# A nanobody on the helical face of ribosomal protein L7AE

The surface we looked at was a mostly helical face of L7AE, a large-subunit ribosomal protein from Eubacteriales. It offered the binder, a nanobody, a hydrophobic patch bordered by arginines and lysines.

Here is the target: MSENRIYSFIGLARKAGKVAAGDCAVESAIKRGKAACVILSEDASPNTEKKYLGICGAKGIPIIRFGARQRLGEILGKEMYSVIAVTDMGFASRIEEMIQDESNHDKLR

And here is the starting nanobody: EVQLVESGGGLVQPGGSLRLSCAASGGSSIIKAAGWFRQAPGKEREFVAAIQVEDGLTAYADSVKGRFTISADNSKNTAYLQMNSLKPEDTAVYYCAKLDSDDDPDWGQGTLVTVSS

Predicted starting complex, target first:
């Protein structure tokens, strides 16, 4: 499943030092202007969702709904993560493409 | 456990090309994921390129996109970085990293690239 490839590529971004994971780290990355995109898990709490939709909307940062907290945690070396920031445009662009391609494949092509 | 040896660095004029190689040997020498990083004098080490070998998925730093190409050859346990249209700003020690595991990357010792007229 292409979903597993997306998780693996996020893991590669982490190993390359290009992921900030968890609420505190993501806020810091956004404040310093280093977040190229934010990935919000599909099972994030309503409060977390509202927070990051607001922040990312205000700052023009792409925000992407993808994955489950537990799977993101596993790939990134913790138990769970509801939110992560990708801090490199190259990784962010590819991850965004991969998620969009998975959605289009299921519907149109 | 695994050893990574970079080669291919050197002195080149602006606009020139170099091809860096990163050969893995010993322990778990099969490369499933690789990255290239560089460190210029007085600067922090920065990401250059990464590849997930089985899927062929790649990512590049904006500063090198369109000029550099990462690749790998599983039959040779070797990753490559083709560097075209080199600029003085590309001058740095280039490090390869094996990014297969969840642990810290396996790093090479680096190869110097100098771009100067």
């Amino acid at each position: 499943m292409s979903e597993n490839r997306i998780y693996s590529f996020i893991g590669l971004a982490r190993k390359a030092g290009k992921v900030a994971a968890g609420d505190c780290a993501v806020e810091s990355a956004i404040k310093r202007g280093k977040a190229a995109c934010v990935i919000l898990s599909e099972d994030a709490s309503p409060n977390t969702e509202k927070k990051y939709l607001g922040i990312c909307g205000a700052k023009g940062i792409p925000i992407i709904r993808f994955g489950a907290r537990q799977r993101l945690g596993e790939i990134l070396g913790k138990e769970m993560y509801s939110v992560i920031a990708v801090t490199d445009m190259g990784f962010a662009s590819r991850i965004e493409e991969m998620i969009q391609d998975e959605s289009n494949h299921d519907k149109l092509r | 456990e695994v050893q990574l040896v970079e080669s291919g660095g050197g002195l080149v004029q602006p606009g020139g090309s170099l091809r860096l190689s990163c050969a893995a040997s010993g322990g778990s020498s099969i490369i499933k994921a690789a990255g290239w990083f560089r460190q210029a004098p007085g600067k922090e080490r920065e990401f250059v390129a990464a590849i997930q070998v089985e899927d062929g998925l790649t990512a590049y730093a904006d500063s090198v996109k369109g000029r550099f190409t990462i690749s790998a050859d599983n039959s040779k346990n070797t990753a490559y970085l083709q560097m075209n249209s080199l600029k003085p700003e590309d001058t740095a020690v280039y490090y390869c990293a094996k990014l297969d595991s969840d642990d810290d990357p396996d790093w090479g010792q680096g190869t110097l690239v100098t771009v100067s007229s």

All structures were computed, as was every verdict on whether a change strengthened, weakened or preserved binding; nothing was measured. Numbering runs sequentially along each chain, not by an antibody scheme.

At the outset, the binder's framework residues F37 and F47 lay against the target's A16, with F47 also reaching K18, D88 and F91. CDR2 covered the target's S8, F9, L12 and M98, and its D55 formed a salt bridge with R5. CDR3 ran past the target's R14 and K15. A script chose the mutations, and each mutant was compared with the template, meaning the best design so far. Mutations were kept only when the mutant improved on it.

## L57->W + D100->W + S101->W

Predicted engagement of the target by this triple mutant waned. In CDR2, L57 had rested on the target's F9 and M98; tryptophan kept M98 but traded F9 for R5 and R94. In CDR3, positions 100 and 101 lost their backbone hydrogen bonds to the target's K15, and W101 settled against N4 and I75. The binder shifted, perhaps to accommodate so much bulk.

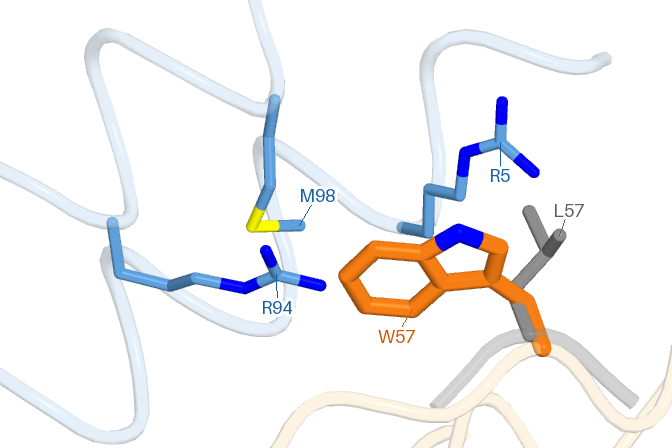
L57->W beside target R5, R94 and M98, with the old binder laid onto the new pose, the old side chain gray, the new one orange and target residues blue. Throughout, dashed lines are the polar contacts of just the one model drawn; the description keeps to bonds found in a majority of the models.

## I30->S

For this binder, I30->S was predicted to be binding-neutral. Neither isoleucine nor serine at this CDR1 position made steady contact with the target, which probably explained the indifference.

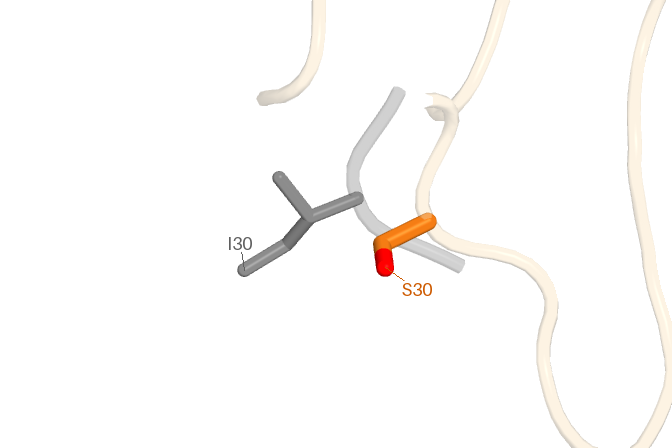
I30->S, with no target residue close enough to be drawn.

## Q52->K + L99->I + D100->S

This mutant was modelled as binding far less strongly than the template, and no reliable pose emerged. Q52, in CDR2, had touched the target's S8, while L99 covered L12 and, like D100, hydrogen-bonded to K15 through the backbone. Adding positive charge and removing negative charge may have suited this basic surface poorly, but the three effects could not be separated.

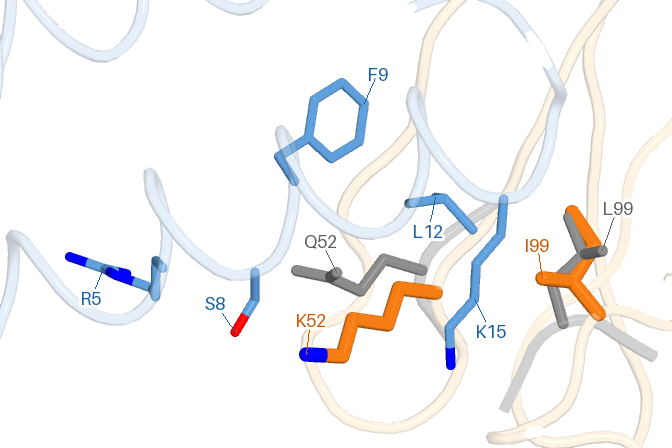
Q52->K and L99->I with target R5, S8, F9, L12 and K15.

## Q52->Y + L57->Q + D102->Y

One would expect this mutant to bind more weakly than the template. Y52 still touched the target's S8, and Q57 exchanged contact with F9 for a hydrogen bond to R94. In CDR3, D102 had made a salt bridge with the target's K15 and a backbone hydrogen bond to R14; tyrosine lay on E74 and I75 instead. The new contacts apparently did not repay the losses.

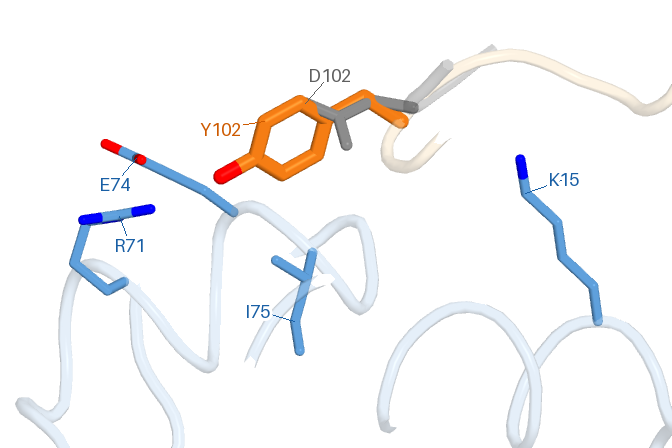
D102->Y with target K15, R71, E74 and I75, the old binder laid onto the new pose.

## L99->A + D100->E + D102->Y

The predicted affinity of this combination roughly equalled the template's. A99 touched the target's S8 and L12, but positions 99 and 100 lost their hydrogen bonds to K15. Y102 gave up the salt bridge, hydrogen-bonded to the target's R14 and lay along L76 and G77. The pose shifted, and gains may have balanced losses.

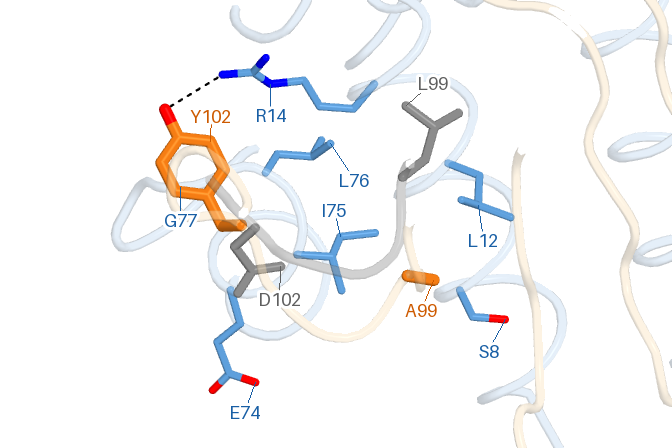
D102->Y and L99->A with target S8, L12, R14 and E74 through G77.

## Q52->H

Computed engagement of the target fell with Q52->H. Glutamine had sat against the target's S8, whereas histidine only grazed S8, F9 and L12. The binder's T58 and D100 also lost backbone hydrogen bonds to R94 and K15, respectively. The rigid, polar ring seemed a poor fit here.

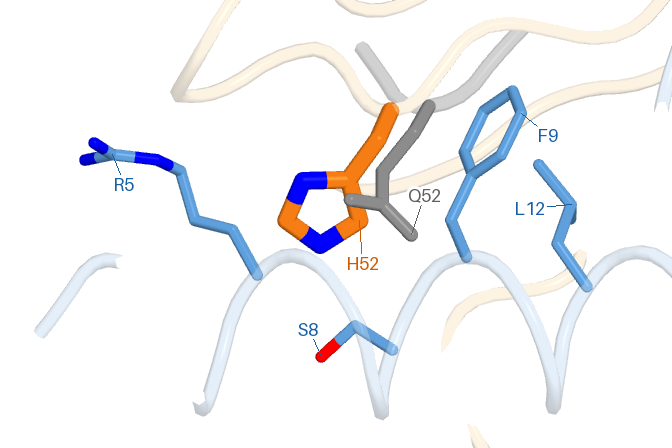
Q52->H with target R5, S8, F9 and L12.

## D102->E

D102->E was predicted neither to help nor to hinder binding appreciably. The longer glutamate kept the charge but only brushed the target's R14 and K15, and the same T58 and D100 hydrogen bonds disappeared. That suggested those bonds, and the salt bridge from position 102, were dispensable.

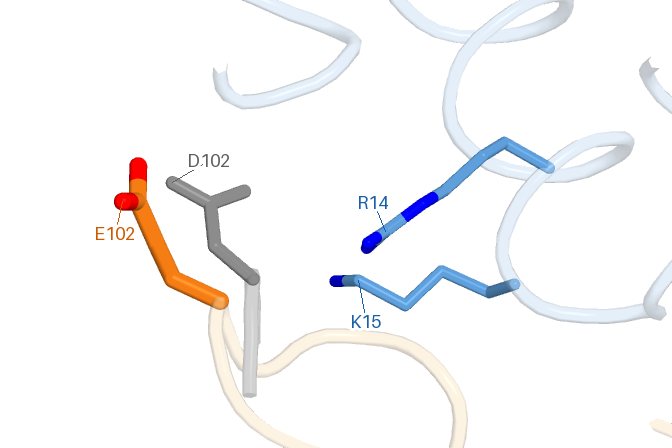
D102->E with target R14 and K15.

## A59->E + L99->E + S101->Q

In the model, this mutant bound less strongly than the template. A59, in CDR2, had nestled against the target's F9 and F91; glutamate left both for G90 and a salt bridge with R94. E99 abandoned the target's L12 and K15 for S8, Q101 lost its hold on K15, and the pose moved. Replacing hydrophobic contacts with charges plausibly cost more than the salt bridge returned.

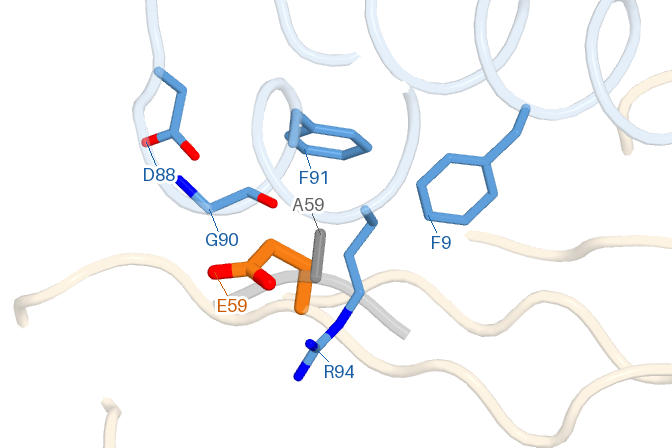
A59->E with target F9, D88, G90, F91 and R94.

## I51->T + L99->I + D102->N

One would expect weaker binding from this mutant than from the template. In CDR2, threonine lost I51's faint contact with the target's L12. I99 touched L12 and K15 but lacked leucine's backbone hydrogen bond. Neutral N102 kept the bond to the target's R14 and reached E74 and I75, without a salt bridge. No single mutation could be blamed.

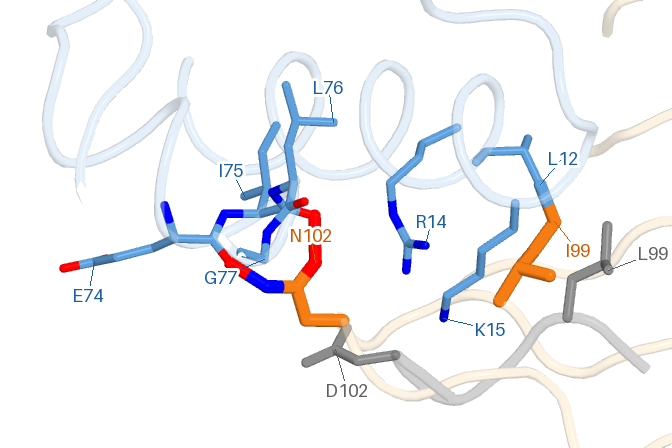
D102->N and L99->I with target L12, R14, K15 and E74 through G77.

## D55->L + L99->Y + D100->T

The predicted affinity of this mutant trailed the template's by a wide margin, and it could not be placed with confidence. Leucine could not supply D55's salt bridge with the target's R5, and tyrosine may have crowded L12. With the acid at position 100 gone too, the cause remained uncertain.

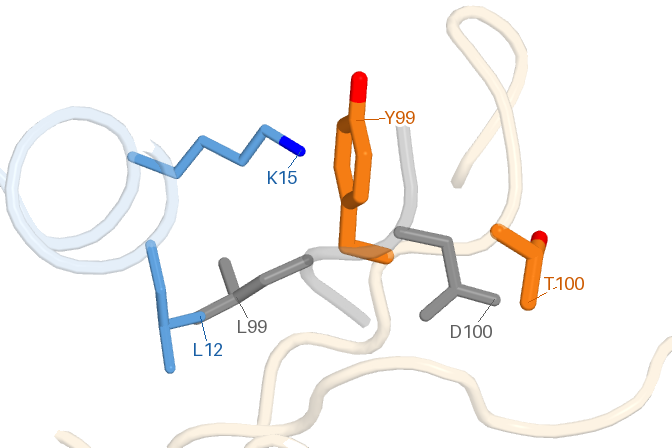
L99->Y and D100->T with target L12 and K15, the mutant laid onto the template's pose.

## S28->N + Q52->L + T58->A

Predicted engagement of the target by this mutant intensified, and it became the template. Where glutamine had rested only on the target's S8, L52 also covered F9 and L12, giving the hydrophobic patch a matching partner. A58, in CDR2, lost threonine's backbone hydrogen bond to the target's R94, and CDR1 position 28 had no steady contact before or after. Leucine offered the likeliest explanation, though it was never tested alone.

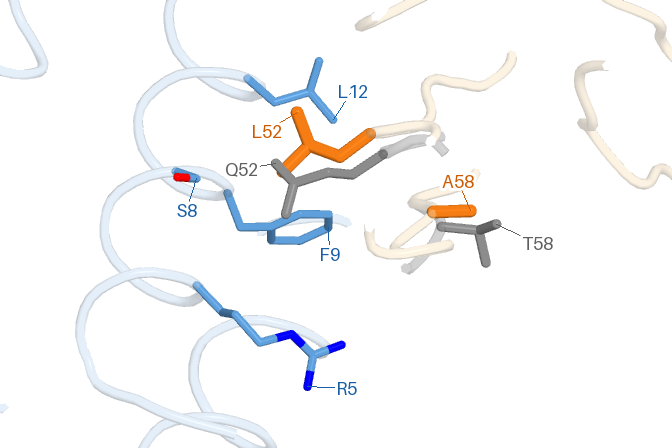
Q52->L and T58->A with target R5, S8, F9 and L12.

## A50->P + L57->N + D100->N

For this binder, the combination was predicted to hinder binding severely, leaving no trustworthy pose. A50, in CDR2, had touched the target's L12, and proline could have distorted its strand. Asparagine put a short polar group where L57 now spanned the target's R5, F9 and M98, while N100 removed a charge near K15. Any of these might have contributed.

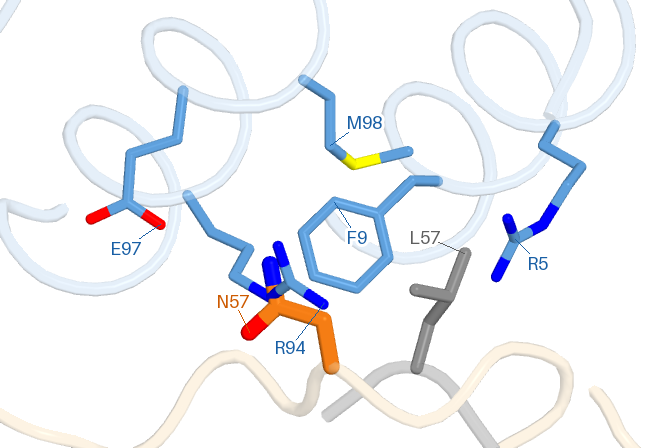
L57->N with target R5, F9, R94, E97 and M98, the mutant laid onto the template's pose.

## E54->L

The E54->L mutant was computed to bind about as strongly as the template. Neither side chain at this CDR2 position held onto the target, so the added hydrophobicity presumably found no partner.

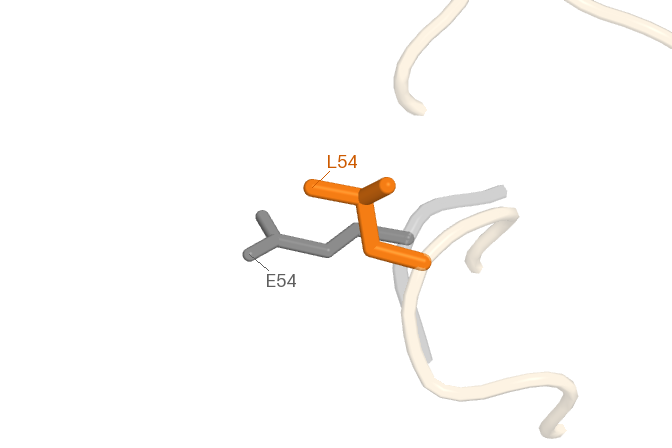
E54->L, with no target residue near enough to be drawn.

## D104->P

One would expect D104->P to bind more tightly than the template, which it therefore replaced. Neither residue at this CDR3 position touched the target steadily. However, the neighbouring D103 gained salt bridges with the target's R14 and K15, while D100 lost its hydrogen bond to K15. Proline restricts the backbone, so it may have held the loop with D103 facing those charges.

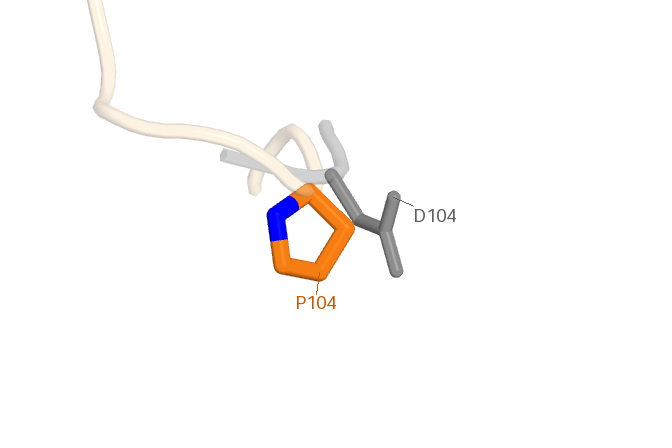
D104->P, with no target residue in drawing range.

## A50->K + A58->E + D103->T

The affinity predicted for this mutant fell far below the template's, with no dependable pose. Lysine put a long, charged chain where A50 had met the target's L12. Glutamate added charge where A58 had grazed the target's F9 and R94, and threonine could not reproduce D103's salt bridges. Each was a plausible liability.

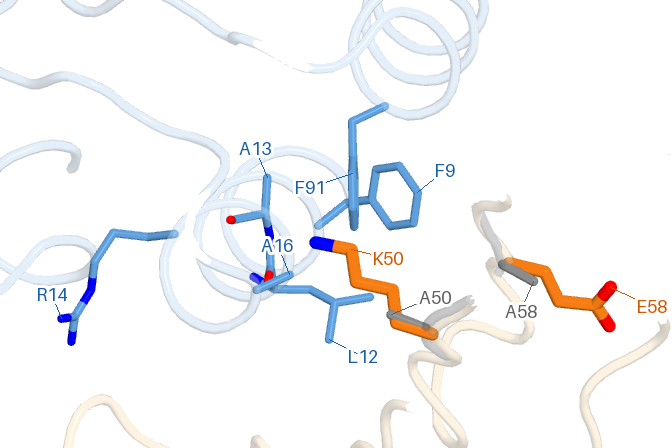
A50->K and A58->E with target F9, L12, A13, R14, A16 and F91, the mutant laid onto the template's pose.

## D103->Q

Modelled engagement of the target waned with D103->Q. Neutral glutamine lost the salt bridges to the target's R14 and K15. The binder's D102 picked up R14 and D100 regained K15, but D55 let go of R5. This single change supported a real role for the acid at position 103 in the model.

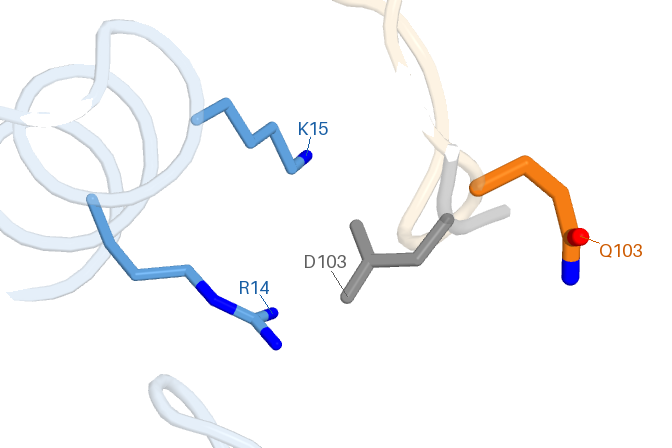
D103->Q with target R14 and K15.

## L57->H

L57->H was predicted to hinder binding. Histidine kept contact with the target's F9 and M98, lost R5, and hydrogen-bonded to R94. As in the mutant carrying Q57, that bond came with no overall gain, suggesting that leucine's nonpolar shape mattered more.

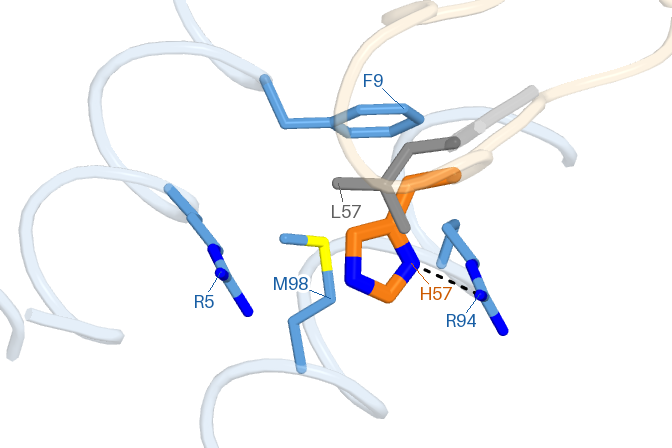
L57->H with target R5, F9, R94 and M98.

## L99->I

The L99->I mutant was predicted to bind far less strongly than the template. Leucine had lain against the target's L12 and K15; isoleucine kept only L12. The binder's D103 also lost its salt bridge with K15, and F47 left D88. Branching next to the backbone may have disturbed CDR3, consistent with the setbacks in both earlier mutants carrying I99.

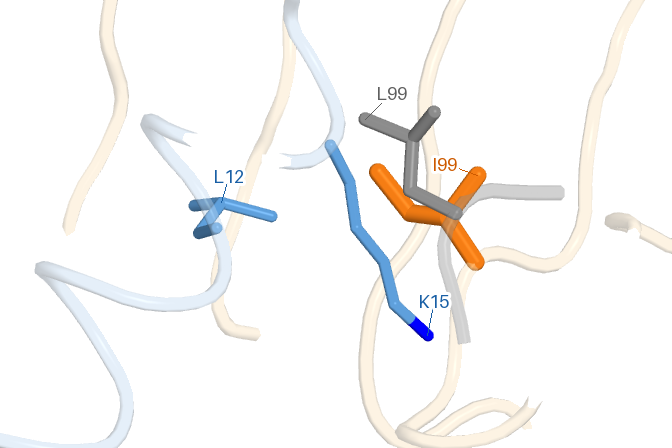
L99->I with target L12 and K15.

## What the target wanted

The best design carried S28->N + Q52->L + T58->A + D104->P: EVQLVESGGGLVQPGGSLRLSCAASGGNSIIKAAGWFRQAPGKEREFVAAILVEDGLAAYADSVKGRFTISADNSKNTAYLQMNSLKPEDTAVYYCAKLDSDDPPDWGQGTLVTVSS

It was predicted to bind far better than the starting nanobody, though its modelled interface was only moderately certain.

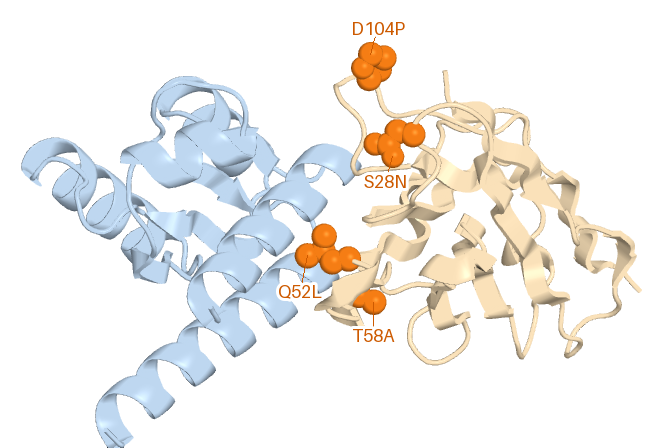
The whole final complex, with the target pale blue, the binder pale orange and side chains that differ from the start as orange spheres.

The predictions favored a nonpolar centre: binder leucines at 52, 57 and 99, together covering the target's F9, L12 and M98, with small alanines at 50 and 59. The framework's F37 and F47, never varied, completed the cover over the target's A16 and F91.

At the rim, they favored acids facing the target's basic residues, with D103 against R14 and K15 and, less directly tested, D55 against R5. Proline at 104 seemed to help by shaping CDR3. Binder positions 30 and 54 tolerated the changes tried, and 102 accepted glutamate.

They argued against histidine at 52 or 57, isoleucine at 99, and neutralizing D103. Combinations that put charges or large rings into the nonpolar centre also fared poorly. Above all, they favored matching the exact shape of that patch, since even an isomer of leucine could carry a large predicted cost.